Mutational analysis of a nanobody against a peptidase S9A N-terminal domain-containing protein

The target is a peptidase S9A N-terminal domain-containing protein from Polaribacter filamentus, or possibly one domain of it: MGRKKIAISITSQDKEISEIIILDIPSKTRSSEVIKNCWPSGIGGIHWLPDNSGLIYTHIPEIDKNSKNYILNTASVIYKLGDSPKNSKTLFSKTNNPELDLKSKDFCIIYFWNQTDKYLIAKVGGIGFKDYYYAPVNSITNKKIQWKPLFKKNIK

The starting binder is a nanobody (VHH): QVQLVESGGGLVQAGGSLRLSCVVSGSTSRYYVKGWYRQAPGKQRELVAAILLGDYTYYVDSVKGRFTISKDNAKKTVYLQMNSLKPEDTADYFCNLRTLGLIDEYVWGQGTQVTVSS

This is the structural model for those sequences.
């Protein structure tokens, strides 16, 4: 059976921050929950879980347009269908991954191409230095994902 | 295909002001980071200022309070207002667009020279 639900990322004309709505195709109804403060889907980072029970997306918790903290402490999280977005589990962030020495202005984004991929790619984006990490997809059920460097840093 | 054309550089006395413009042609829908870099003779190119996701601004410490990055989406233009210019601001200034995807793509302009005389 194919996917019965779709996730639609919506960005207003004046904003570059998205909301996600979930539409049930057979009933043509939408979820009552709207996932707010999301990274735009046009730049990636929104993925269905392998069992279609939810989504991985990048959450932007600090939205203050009058502050240079506007885009801080981003986190890739799992949202489970039927739950509140406030209950989402964090997979990749400065707070959850202190061993990676991430900064609050680093963008913490997870990618993979489809639900059959064996590995997640975690990207540290931002103004400065970029890093890539990887972990097995099945590690999303762990308390904490053990991210491994994809490439060596600071090669002399 | 996206192209960037900078303008507004030139010779200016210390303490003076210049406004750099960067006109973007082509589709910009994938480019969420807009910025200005500079490169002084014998030095590496450094980021000066950037706008991320439309509103967040970043400045290198040496230009904070003196330089302002801004954009006009209707005109597809990115600006750098440079006030209280110092001789150490002398450099080639480059406009830049960058994607925020799995693999970032960079688009660079040709640059515009700023020379600040004492």
């Amino acid at each position: 059976m194919g996917r019965k639900k779709i996730a639609i990322s919506i960005t207003s004309q004046d904003k570059e921050i998205s909301e996600i709505i979930i539409l049930d195709i057979p009933s043509k109804t939408r979820s009552s929950e709207v996932i707010k403060n999301c990274w735009p889907s046009g730049i990636g980072g929104i993925h269905w879980l392998p069992d279609n029970s939810g989504l991985i997306y990048t959450h932007i918790p600090e939205i203050d347009k009058n502050s240079k903290n506007y885009i801080l402490n981003t986190a890739s999280v799992i949202y489970k269908l039927g739950d509140s977005p406030k209950n989402s589990k964090t997979l990749f962030s400065k707070t959850n991954n202190p061993e990676l020495d991430l900064k609050s202005k680093d963008f913490c984004i997870i990618y993979f191409w489809n639900q059959t991929d064996k590995y997640l790619i975690a990207k540290v984006g931002g103004i400065g230095f970029k890093d890539y990490y990887y972990a097995p997809v099945n590690s999303i059920t762990n308390k904490k994902i053990q991210w491994k460097p994809l490439f060596k840093k600071n090669i002399k | 295909q996206v192209q960037l054309v900078e303008s507004g550089g030139g010779l200016v006395q210390a303490g003076g002001s210049l406004r750099l413009s960067c006109v973007v042609s082509g589709s910009t829908s994938r480019y969420y980071v807009k910025g200005w870099y500079r490169q002084a003779p014998g030095k590496q190119r450094e980021l000066v200022a950037a706008i991320l996701l439309g509103d967040y601004t970043y400045y290198v410490d040496s230009v904070k309070g003196r330089f302002t990055i801004s954009k006009d989406n209707a005109k597809k233009t990115v600006y750098l207002q440079m006030n209280s210019l110092k001789p150490e601001d002398t450099a080639d200034y480059f406009c830049n667009l960058r994607t925020l995807g799995l693999i970032d793509e960079y688009v660079w302009g040709q640059g515009t020279q700023v020379t600040v005389s004492s």

Numbering is sequential along each chain. The target site combines nonpolar side chains (W39, I43, F107, I127), exposed backbone around G126, and charged residues (E16, K123, K130). All three binding loops of the nanobody, CDR1 to CDR3, reach it. Structures and binding outcomes alike are predictions drawn from modeling, not measurements. Each trial mutates the template, meaning the best design so far.

Trial 1. G101L and L102V in CDR3 are expected to reduce affinity greatly. The original backbone hydrogen-bonds to target K123 and Y132, while binder L102 rests against target Y111, I121 and Y132. The variant cannot be placed reliably, leaving the cause unresolved.

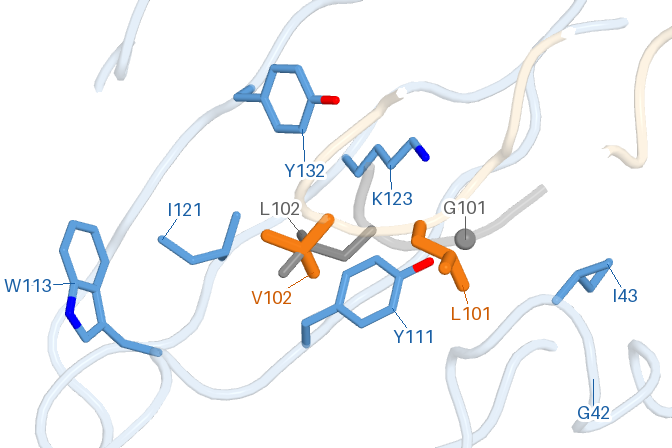
G101L and L102V near target Y111, K123 and Y132, with old side chains gray, new ones orange and target residues blue. Throughout, dashed lines are the polar contacts of just the one model drawn; the text counts only contacts that most of the models share.

Trial 2. K34R in CDR1 is predicted to be harmless but no improvement, so the template stands. The positive charge is conserved, and neither side chain contacts the target consistently.

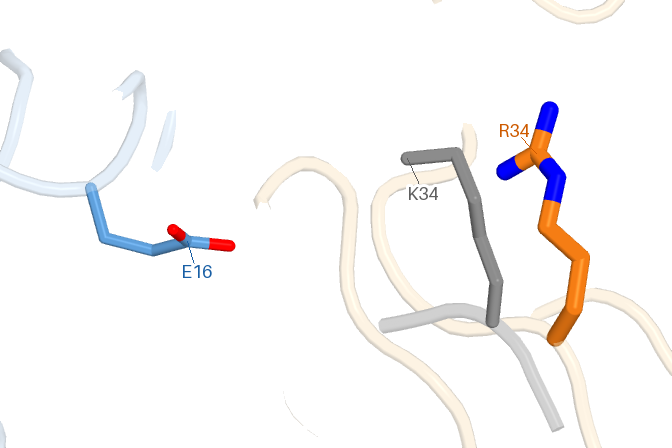
K34R with target E16.

Trial 3. L100Y in CDR3 leaves predicted affinity about the same and is not kept. Tyrosine retains leucine's contacts with target W39 and I43, reaches I109 and K123, and hydrogen-bonds to the G125 backbone. The site appears to accommodate a ring without rewarding the added contacts.

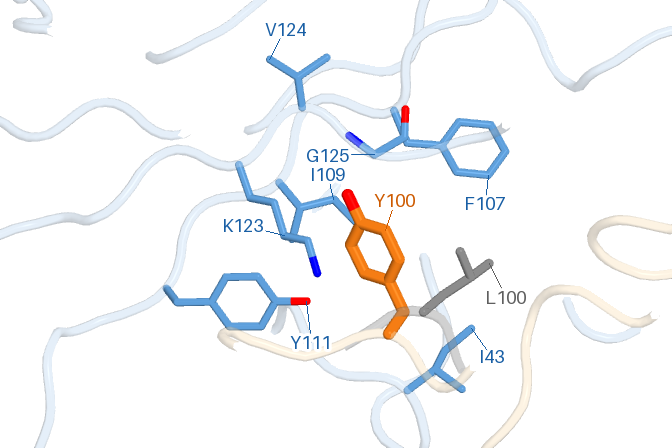
L100Y among target I43, I109, K123 and G125.

Trial 4. R98M and Y106M in CDR3 give a poorer predicted binder. Methionine cannot donate arginine's hydrogen bond to the target G126 backbone, while binder Y106 only grazes target K130 beforehand. With the variant's placement uncertain, either mutation could be responsible.

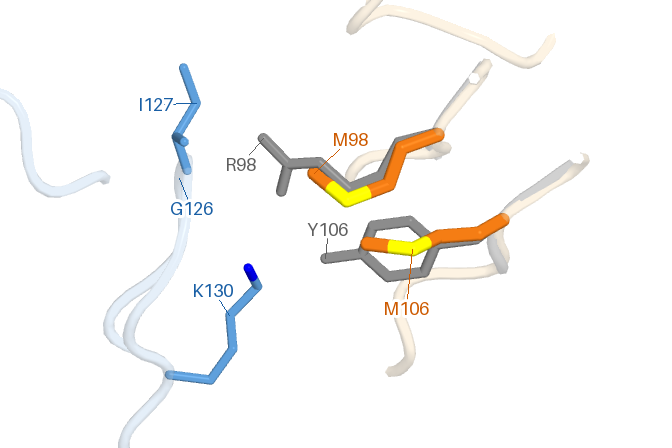
R98M and Y106M with target G126, I127 and K130.

Trial 5. L53N in CDR2 and L102Y in CDR3 are predicted to be very harmful. One puts a polar amide where leucine meets target W39, P40 and I71; the other adds bulk beside target Y111 and I121. Either might disturb nonpolar packing, but no dependable model of the complex emerges.

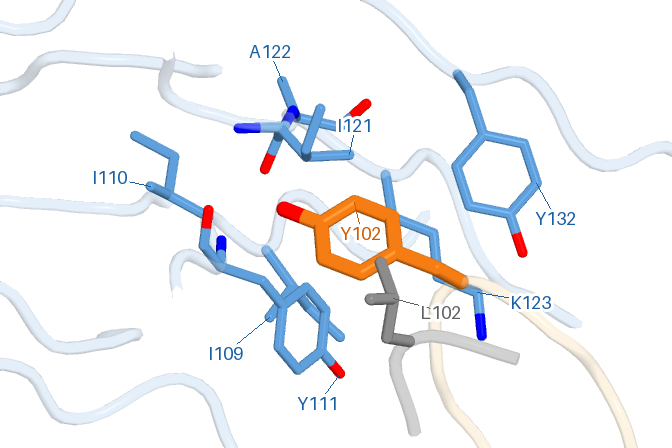
L102Y, overlaid on the template's pose, near target Y111, I121 and Y132.

Trial 6. Y32R in CDR1, with L100R and Y106G in CDR3, is expected to reduce affinity sharply. Binder Y32 and L100 both lie against target I43, and L100 also meets target W39. Arginines may suit this nonpolar patch poorly, although the variant's binding mode is unresolved.

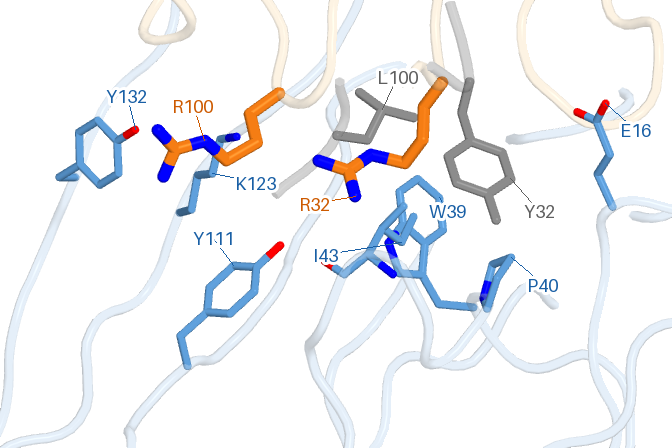
Y32R and L100R, overlaid on the template's pose, near target E16, W39 and I43.

Trial 7. K34R, Y58D and I103F, one in each loop, are expected to enhance affinity and enter the template. Aspartate keeps tyrosine's contact with target I127 and adds a salt bridge to K105. Phenylalanine settles against target Y132, which isoleucine only brushes. Since K34R alone is neutral and still lacks a consistent partner, the other mutations are the likelier contributors.

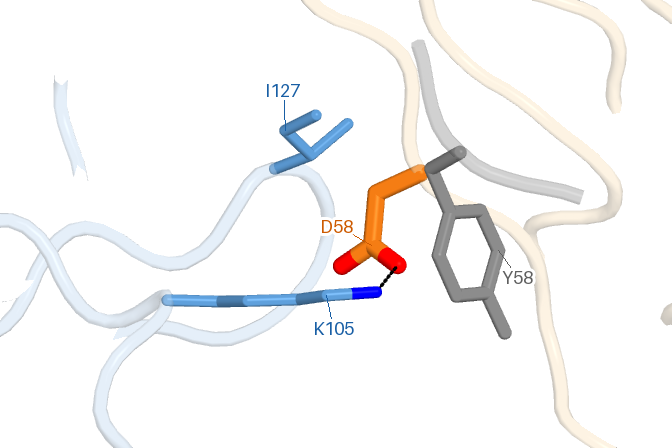
Y58D with target K105 and I127.

Trial 8. L53A in CDR2 and R98Q in CDR3 yield a better predicted binder, and both are carried forward. The nanobody shifts, and alanine reaches target W39 and I71 as well as leucine's partner, E16. Glutamine, which can both donate and accept hydrogen bonds, engages the target backbone at G126 and G128, replacing arginine's bond to I127. Binder Y32 moves from target I43 onto F107 and G125. The gain may reflect this whole rearrangement.

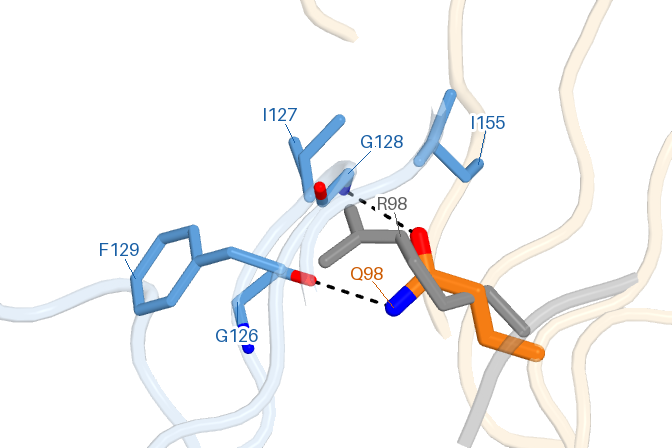
R98Q near target G126, I127 and G128, with the earlier binder overlaid on the new pose.

Trial 9. Y32F in CDR1, with N96T and Y106H in CDR3, is predicted to be harmful. In a shifted pose, the ring at 32 leaves target W39, F107 and G125 for E16 and I43. Histidine loses tyrosine's hydrogen bonds to the target K130 and K153 backbone, whereas position 96 gives up only a marginal contact. The tyrosines seem the more important losses.

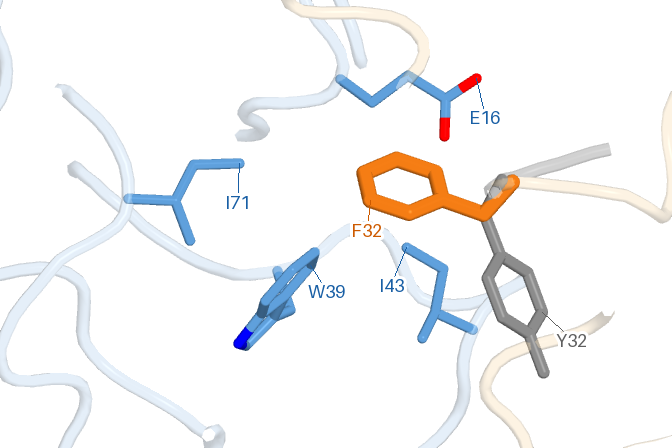
Y32F near target E16, W39 and I43, with the earlier binder overlaid on the new pose.

Trial 10. Y32S, Y56T and Y106F make a poorer predicted binder. Serine is too small to reproduce the ring's contacts with target F107 and G125, and phenylalanine, lacking a hydroxyl, loses the bonds to target K130 and K153. New hydrogen bonds from T56 in CDR2 to the target K68 backbone apparently do not compensate.

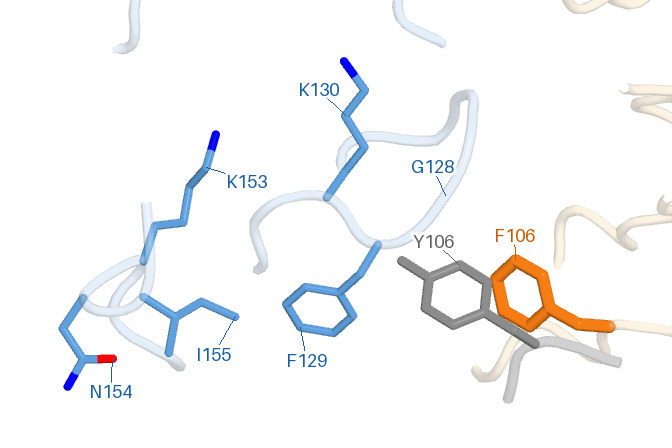
Y106F with target G128, K130, K153 and I155.

Trial 11. L102P in CDR3 is predicted to be helpful and joins the template. Local contacts do not explain this, since proline gives up leucine's packing with target Y111 and I121 and its backbone bond to Y132. Its rigid ring may instead shape the loop in a way that favors contacts elsewhere: binder Y32 now hydrogen-bonds to the target G126 backbone, and binder R34 forms a salt bridge with target E16.

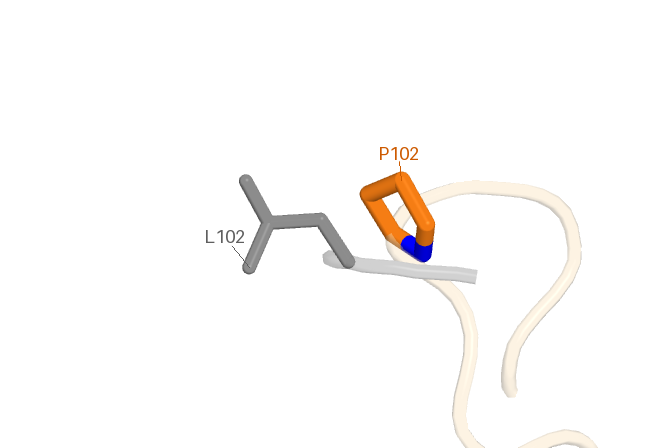
L102P, with the earlier binder overlaid on the new pose and no target residue near enough to draw.

Trial 12. Q98Y and L100D in CDR3 produce a much poorer predicted binder. They replace the amide bonded to the target G128 backbone and put a charge where leucine meets target F107, I109 and K123. Burying a carboxylate could be costly, but the complex is too uncertain to confirm this.

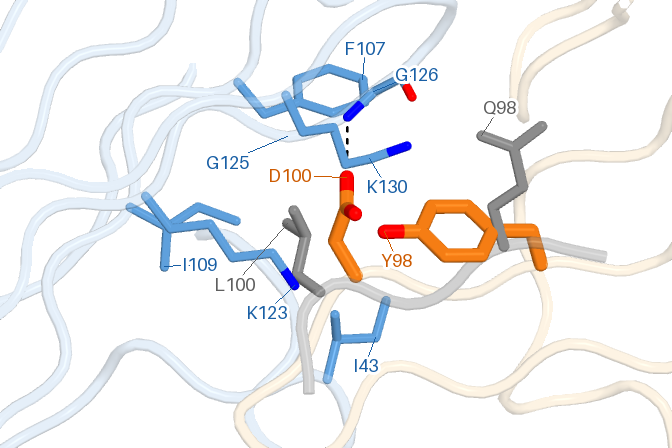
Q98Y and L100D with target F107, I109, K123 and G126.

Trial 13. Y106R alone is expected to reduce affinity greatly. Tyrosine lies against target G128, N154 and I155, whereas arginine merely skims G128. The nanobody moves, and its Y32 loses target F107, G125 and the bond to G126. This suggests that binder Y106 helps anchor the overall pose.

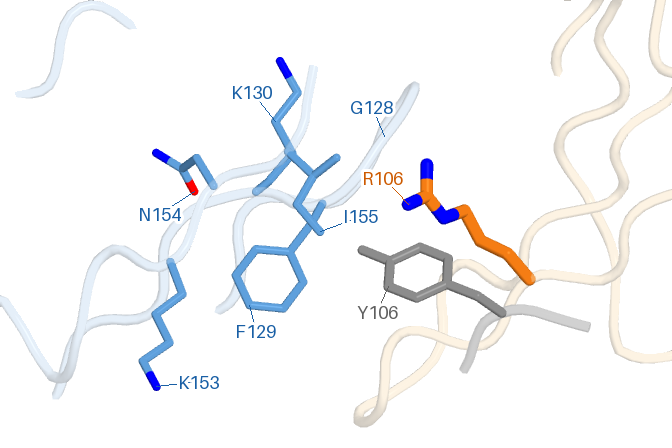
Y106R with target G128, N154 and I155.

Trial 14. R30K and Y32D in CDR1, with Q98N in CDR3, are predicted to be strongly harmful. Binder R30 touches target G42, while binder Y32 and Q98 bond to the target backbone at G126 and G128. Removing the ring and shortening the amide could undo that fit, though no reliable pose is available.

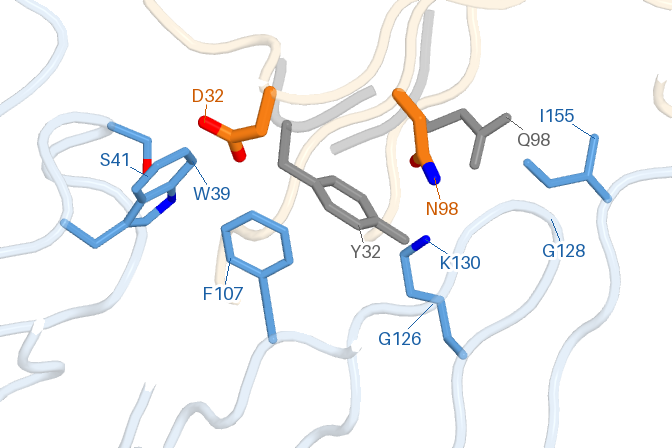
Y32D and Q98N with target F107, G126 and G128.

Trial 15. G101R in CDR3 gives a far poorer predicted binder. A faint contact with target K123 becomes a backbone hydrogen bond, but the pose changes and binder Y32 loses its hold on target F107, G125 and G126. Glycine's small size or backbone freedom may be needed here, consistent with trial 1.

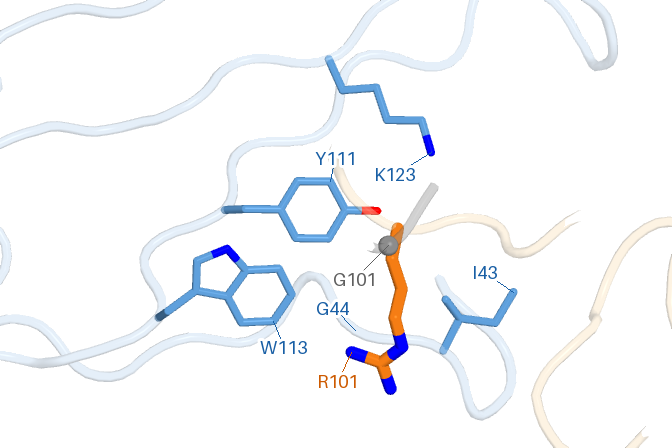
G101R with target Y111, W113 and K123.

Trial 16. R34K, A53F and Y106H together are expected to reduce affinity. Phenylalanine adds contacts with target E16, I43 and Y70, but lysine drops the salt bridge to target E16, and histidine trades target G128, N154 and I155 for F129. Binder Y32 is again displaced. These losses plausibly outweigh the extra packing.

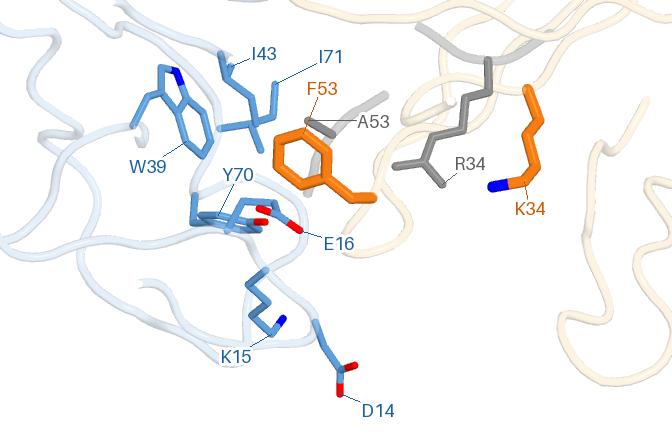
R34K and A53F with target E16, W39, I43 and Y70.

Trial 17. D55G in CDR2, with Q98G and T99S in CDR3, is predicted to be very harmful. G55 removes a negative charge near target E16 and bonds to it through the backbone. However, the CDR3 residues lose their hydrogen bonds to target G128 and K130, and binder Y32 slips toward target I43. Any electrostatic relief appears insufficient.

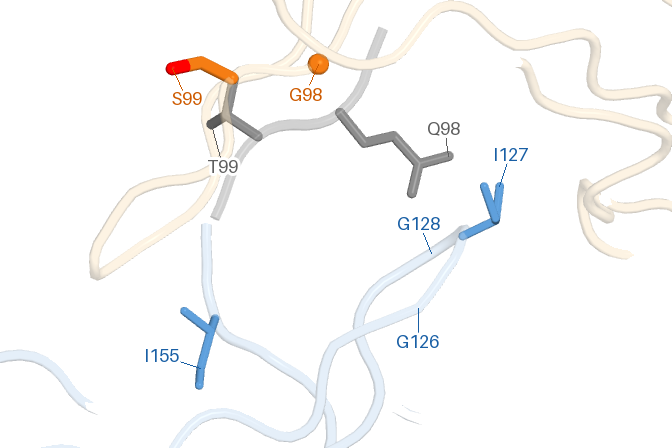
Q98G and T99S with target G126, I127 and G128.

The best design carries K34R, L53A, Y58D, R98Q, L102P and I103F. It is a far better predicted binder than the starting nanobody, with an interface modeled at moderate confidence.

Its sequence is: QVQLVESGGGLVQAGGSLRLSCVVSGSTSRYYVRGWYRQAPGKQRELVAAILAGDYTDYVDSVKGRFTISKDNAKKTVYLQMNSLKPEDTADYFCNLQTLGPFDEYVWGQGTQVTVSS

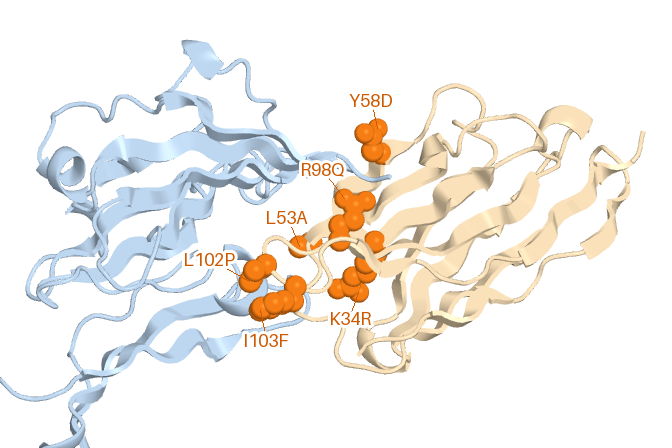
The final complex, with the target pale blue, the binder pale orange and the mutated side chains as orange spheres.

The predictions favor a binder that grips the target's glycine-rich stretch from G125 to G128. Tyrosine at binder position 32 and glutamine at 98 hydrogen-bond to its backbone, while nonpolar binder residues V33, L47, A50 and L52 surround target I127. Tyrosine at 106 covers target G128 and I155, and an uncharged, bulky side chain at 100 suits target F107 and I109. Around this core, the favored binder has a small residue at 53, glycine and proline at 101 and 102, and complementary charges: arginine at 34 for target E16 and aspartate at 58 for target K105.

Single mutations argue most directly against arginine at binder positions 101 and 106. Combined mutations suggest, less conclusively, avoiding replacement of Y32 or Q98 and any charge at 100. Added local contacts are not enough on their own, and the predictions disfavor changes that pull binder Y32 away from target F107 and G125.